Fitting a helical minibinder to an integrase

The site on this Spiribacter halobius integrase mixes oily leucine, valine and tryptophan side chains with charged and polar groups. A binder must cover the oily surface without stranding a charge away from water or a partner. Here a model predicts both the structures and the binding outcomes; nothing is measured in an assay.

Target sequence: MSVARLNRLVEAVDDPELQEWLRGGLEAWRAGEDLDRALGLSGPQATKARDAAIRRCADLLDRDGALSTWAKAGHVEAAMKHYEGVVWPRRYSLPKRLADTPLKAALHEWMTMETANGVRPIRVQRALYEILCF

Starting binder, 80 residues: NDDDDSEEGAILLLIIIILAIIGIRAANKKAKSKKEKKKAVKKAVKAAMKELKEAQKEGKISPKDMKTGEKILKYIQSMY

Predicted complex (target, then binder):
């Protein structure tokens, strides 16, 4: 087995986001990181990724910075509940629409960290508020 | 690095997973319904998991590598 073969296989991946994710993961792994950490899938990293996605949702929902943190948490809660209830169940029929805007991309990453990596689900305004106060 | 069993297991793990991704992408280009796409993803993930379990039985992949492989496949499945 060789790293050269891995690099050729990564280049054959026809999704630019997946290719970049794999390329970045391989680079970090070869630099000495554990593989799950290098791919952003360790428990602490997955939690940080969920929280970062939540903060991106808040920024995108309040571009002018006019809302209080509590009000932003309410908007984020509503956006995620809509995404979870309407967008996510249709992911196999509308795969290109799961993350076709910056807001949906953040919601997609948030949902993915909870469903695939076992990160604790968050849907309540109070808990979202606490994350946004960081 | 050349003699590290951990490195060899990780390389094998990644080859199996990347081939699964390529297979999913190819099957999704041919799929005409969400039912076919979901079926293709489940089939590819199941096949990759089977390959990882066989590699673990042969001692080629450590329990840690197997756990990492499960995380990666779960992540890939959630994307599709």
């Amino acid at each position: 087995m060789s790293v050269a073969r891995l690099n050729r296989l990564v280049e054959a991946v026809d999704d630019p986001e997946l290719q970049e994710w794999l390329r970045g993961g391989l680079e970090a792994w070869r630099a000495g990181e554990d593989l799950d950490r290098a791919l952003g899938l360790s428990g602490p990293q997955a939690t940080k990724a969920r929280d970062a996605a939540i903060r991106r949702c808040a920024d995108l929902l309040d571009r002018d910075g006019a809302l209080s943190t509590w009000a932003k948490a309410g908007h984020v809660e509503a956006a995620m509940k809509h995404y979870e209830g309407v967008v996510w169940p249709r992911r196999y029929s509308l795969p290109k629409r799961l993350a076709d805007t910056p807001l949906k991309a953040a919601l997609h990453e948030w949902m993915t960290m909870e469903t695939a990596n076992g990160v604790r689900p968050i849907r309540v305004q109070r808990a979202l508020y606490e994350i946004l106060c960081f | 690095n050349d003699d590290d069993d951990s490195e060899e297991g990780a390389i094998l793990l990644l080859i199996i997973i990347i081939l699964a991704i390529i297979g999913i992408r190819a099957a999704n280009k041919k799929a005409k319904s969400k039912k076919e796409k979901k079926k293709a993803v489940k089939k590819a993930v199941k096949a990759a998991m089977k390959e990882l379990k066989e590699a673990q039985k042969e001692g080629k992949i450590s329990p840690k590598d197997m756990k990492t492989g499960e995380k990666i496949l779960k992540y890939i499945q959630s994307m599709y």

Each step changes the best design so far and is compared with it. Residues belong to the binder unless marked as the target's.

Step 1. Is I21Y expected to increase the binder's affinity for the target?

Prediction: No; a large decrease is expected. I21, in helix 1, rests against target V13, and with tyrosine the model cannot place the binder reliably. The larger ring may be hard to accommodate in this design. I21 stays.

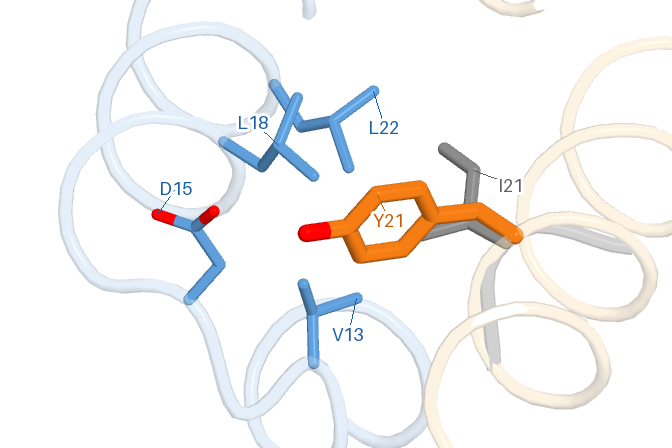
I21Y overlaid on the earlier pose, with the old side chain gray, the new one orange and target V13, D15, L18 and L22 blue. Dashes in these pictures mark polar contacts in a single prediction; a bond that most other predictions lack is treated as absent in the text.

Step 2. If we swap in A10E, does the binder hold onto the target any differently?

Prediction: Not really. Alanine in helix 1 touches target W29, and glutamate keeps that contact and adds a hydrogen bond. The cost of drawing a charge out of water may cancel the gain. A10 stays.

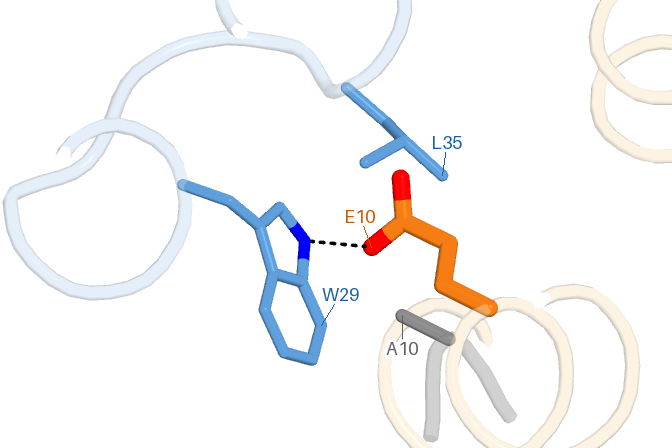
A10E beside target W29 and L35.

Step 3. Verdict on I22N+Y80F?

Prediction: Detrimental. Position 22 trades packing against target A12 for a faint touch on target V13, which I21 stops packing against. The terminal ring, stripped of its hydroxyl, no longer grazes target D15. Either change could be responsible, and neither is kept.

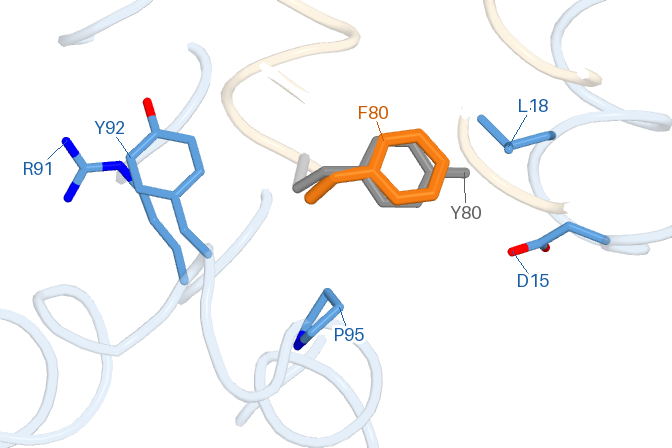
Y80F near target D15, L18, R91 and Y92.

Step 4. Is I18G+I72R expected to raise affinity?

Prediction: No; a steep drop is expected. I18 in helix 1 lies against target L9 and L22, and I72 in helix 3 against target L39 and L41. The variant finds no dependable placement and is dropped. Glycine probably leaves a cavity, while arginine brings charge among leucines.

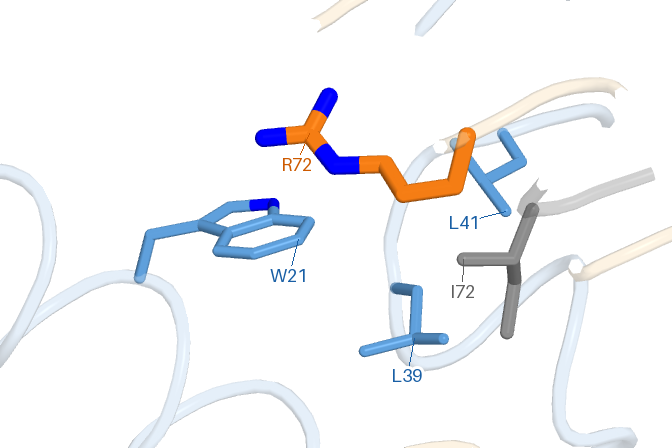
I72R among target W21, L39 and L41.

Step 5. With I72V swapped in, does the binder hold on any differently?

Prediction: Yes, it loses hold. Valine, one carbon smaller, still meets target L41 but no longer reaches target L39. The position seems to need isoleucine's nonpolar reach, so I72 stays.

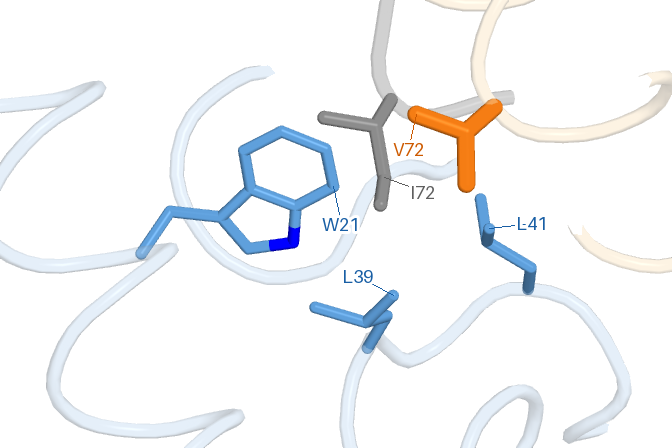
I72V beside target W21, L39 and L41.

Step 6. Verdict on I21V+Y75M?

Prediction: Strongly detrimental. I21 meets target V13, while Y75 in helix 3 spreads across target W21, L41, T112, M113 and A116. With both made smaller, the binding arrangement becomes uncertain, perhaps through lost packing at either place. The pair is discarded.

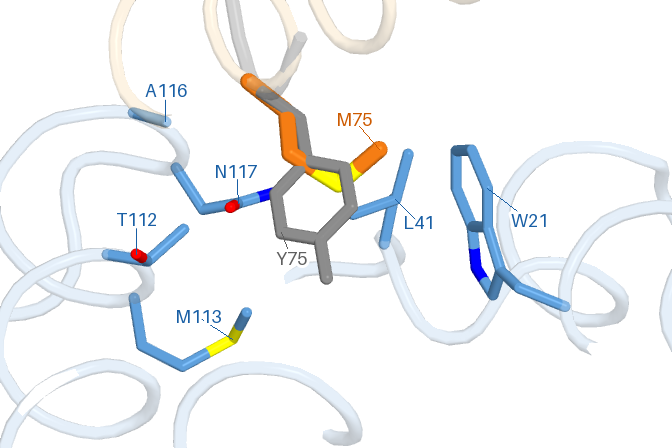
Y75M overlaid on the earlier pose, near target W21, L41, T112 and M113.

Step 7. Is K34D expected to increase affinity?

Prediction: Yes, an increase is expected. Lysine in helix 2 touches target S93; aspartate touches both S93 and P95 of that target loop, and S78 gains contact with target T112. A shorter, acidic side chain may suit a loop that carries basic residues. K34D is carried forward.

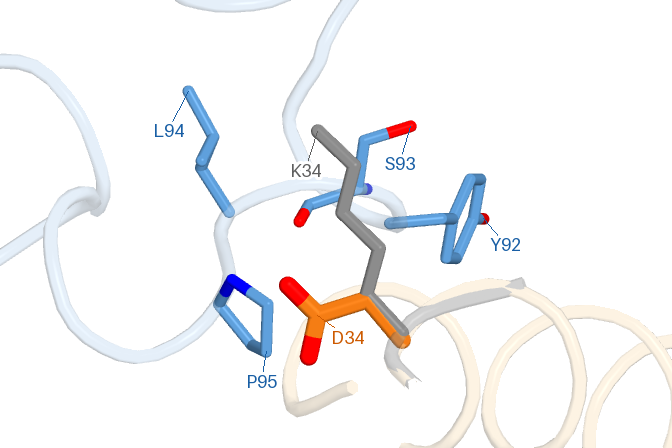
K34D by target Y92, S93, L94 and P95, with the old binder overlaid on the new pose.

Step 8. If we swap in E8D, does the hold change?

Prediction: Not really; it is about the same as before. E8 in helix 1 only brushes target M1, and aspartate makes no lasting contact. With the charge preserved, little seems to be at stake. E8 stays.

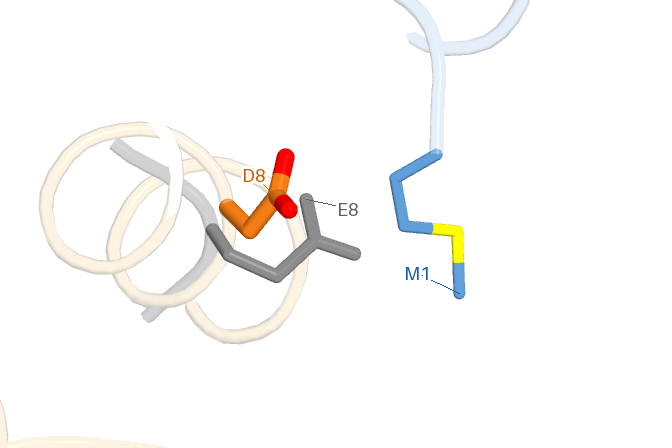
E8D near target M1.

Step 9. Verdict on L14M+K71M?

Prediction: Detrimental. M14 keeps leucine's contacts with target L6 and L35 and adds target L26 and L39. M71 lies against target D36 and L41 but loses lysine's salt bridge to that aspartate, and other helix 3 contacts disappear. These losses may outweigh the added packing. Neither change is kept.

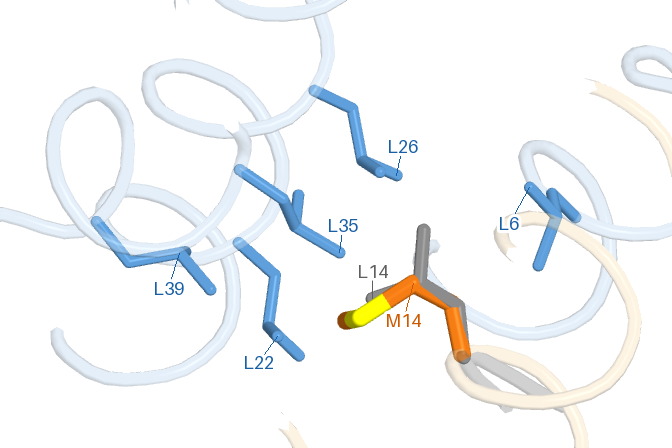
L14M among target L6, L26, L35 and L39, with the old binder overlaid on the new pose.

Step 10. Is L13K+Y80I expected to strengthen binding?

Prediction: No; a decrease is expected. Position 13 grazes target L35 either way, while position 80 gives up light contacts with target L18, R91 and Y92. Packing shifts elsewhere too, with I76 reaching target W21 but I18 leaving target L22. No single cause stands out, and the pair is dropped.

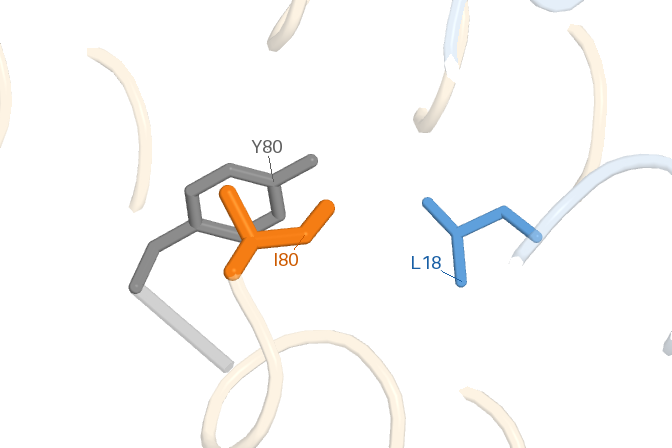
Y80I near target L18.

Step 11. Does the Y75G+S78N variant hold onto the target any differently?

Prediction: Yes, it loses much of its hold. Y75 covers target W21, L41, T112 and M113, and S78 has a backbone hydrogen bond with target H108. The variant has no reliable bound position and is set aside. Glycine removes the ring and may loosen the helix, though asparagine could contribute.

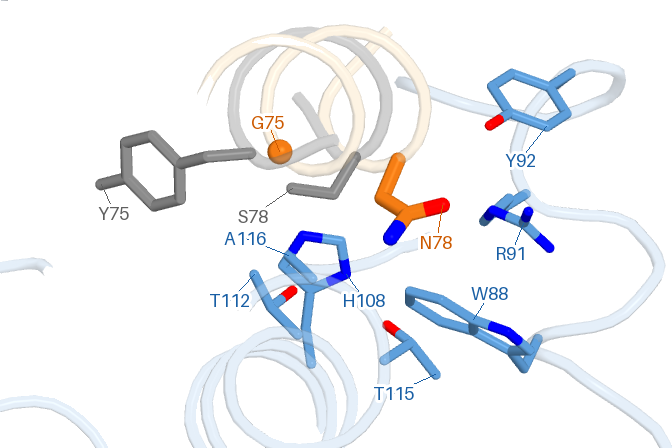
Y75G+S78N overlaid on the earlier pose, near target W88, H108, T112 and A116.

Step 12. Verdict on L13I+L14N?

Prediction: Strongly detrimental. Position 13 still skims target L35, and N14 retains leucine's contacts with target L6 and L35 while adding target L26. The contacts alone do not explain the drop, but burying a polar amide among leucines is plausibly costly. Both binder leucines stay.

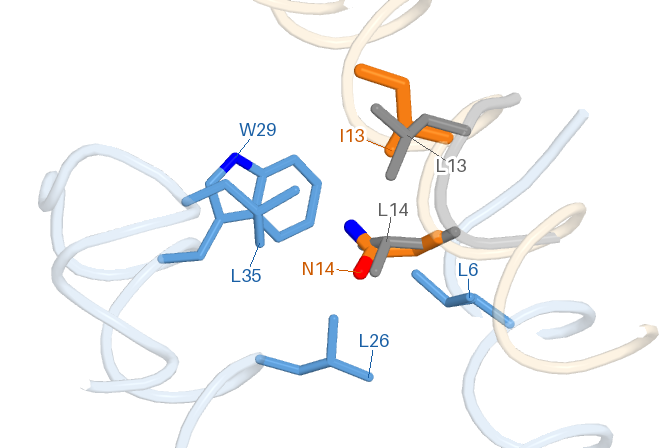
L13I+L14N beside target L6, L26, W29 and L35.

Step 13. Is I21Y+K37Y expected to increase affinity?

Prediction: Yes, an increase is expected. Y21 keeps the contact with target V13, reaches target L18, and hydrogen bonds to target D14 and the backbone of target D15. K37 has no stable partner, whereas Y37 lies against target Y92 and L94. Elsewhere V41 meets target Y92, and E7 gains a salt bridge to target R30 as R25 loses one to target D15.

Both changes are carried forward. Since I21Y alone fares badly in step 1, its fit seems to depend on K37Y, the earlier K34D, or both.

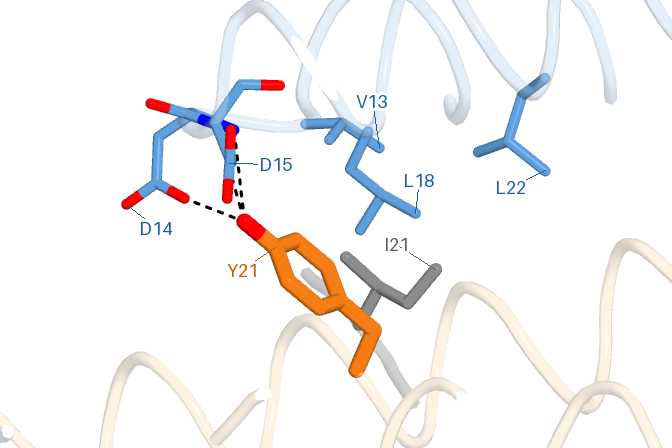
I21Y among target V13, D14, D15 and L18.

Step 14. If we swap in A10Y, does the binder's grip differ?

Prediction: Yes, it weakens. Tyrosine touches target W29 as alanine does, but the salt bridge from E7 disappears, I15 leaves target L6 and L19 leaves target L9. A rigid ring may nudge helix 1 where the flexible glutamate of step 2 fits. A10 stays.

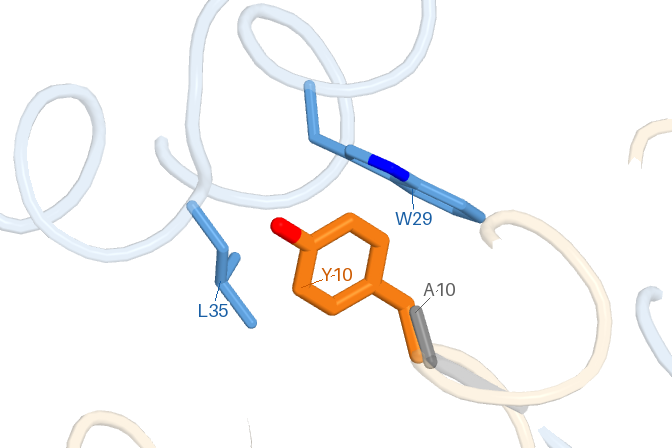
A10Y beside target W29 and L35.

Step 15. Verdict on V41E+K71L?

Prediction: Detrimental. Glutamate gives up valine's packing against target Y92. K71 by now hydrogen bonds to the backbone of target L41; leucine touches target L41 and N117, but its side chain cannot make that bond. K29 also loses its salt bridge to target D14. Either change may be to blame, and neither is kept.

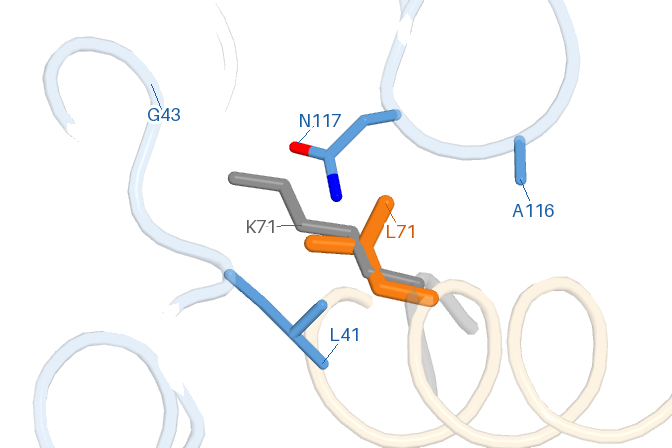
K71L near target L41, A116 and N117.

Step 16. Is E58K+Y75K expected to raise affinity?

Prediction: Yes, a rise is expected. Position 58 in helix 2 has no lasting target contact before or after. K75 keeps tyrosine's contacts with target W21 and T112, presumably through its carbon chain, but loses target M113. The contacts do not explain the gain, though added positive charge may suit acidic target residues such as E109. Both changes are carried forward.

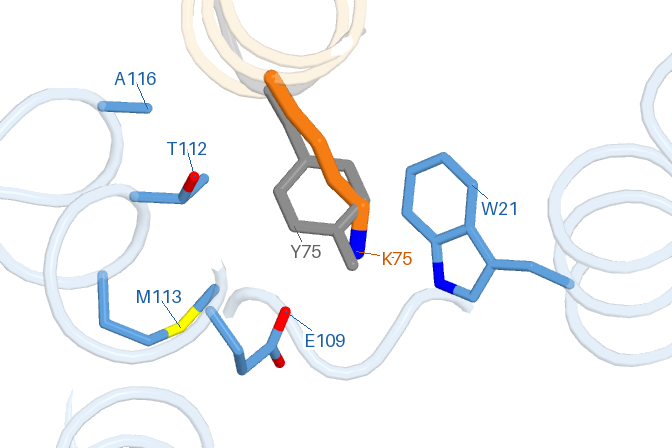
Y75K among target W21, E109, T112 and M113.

Step 17. With K75E swapped in, does the binder hold on any differently?

Prediction: Yes, its hold falls sharply. Lysine lies along target W21 and T112, while glutamate leaves the model unsure where the binder sits. Repulsion from target E109 and a shorter nonpolar stretch are both plausible reasons. K75 stays.

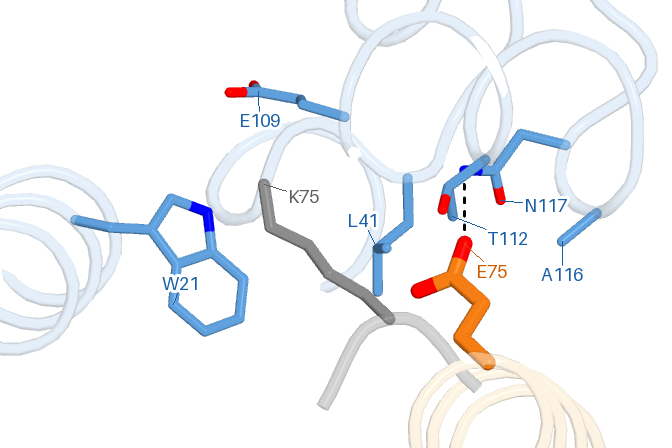
K75E near target W21, E109 and T112.

The best design overall comes from step 16. It carries I21Y+K34D+K37Y+E58K+Y75K, has a confidently modelled interface, and is predicted to bind far better than the start.

Final binder: NDDDDSEEGAILLLIIIILAYIGIRAANKKAKSDKEYKKAVKKAVKAAMKELKEAQKKGKISPKDMKTGEKILKKIQSMY

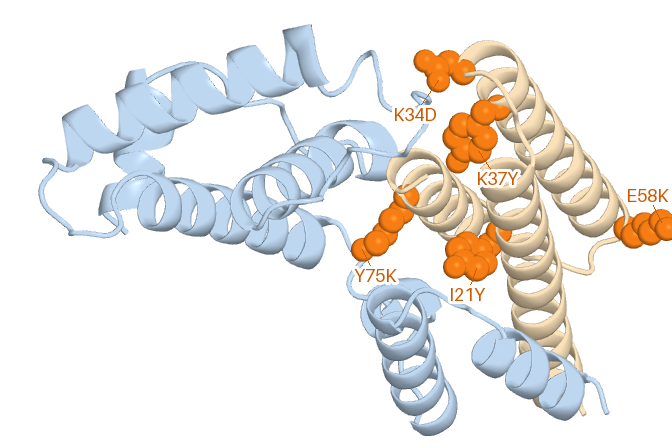
The final complex, with the target pale blue, the binder pale orange and side chains that differ from the start as orange spheres.

What does this target want? The predictions favor a nonpolar core, with I11, L14, I15 and I18 facing target L6, L9, L22 and W29, and isoleucine at 72 reaching target W21 and L39. Around it, they favor R25 and K29 pairing with target D14, and a hydrogen bond donor at 71. Along the target loop from Y92 to L94, they favor aspartate at 34, an aromatic ring at 37 and a nonpolar residue at 41; tyrosine at 21 is favored only in that company. Position 75 appears to suit tyrosine or lysine lying against target W21 and T112, with lysine favored in combination with E58K.

The predictions argue against glutamate at 75, valine at 72 and a bulky ring at 10. Less certainly, because these changes come in pairs, they also disfavor glycine at 18 or 75 and polar or charged side chains at 14, 22, 41 and 72.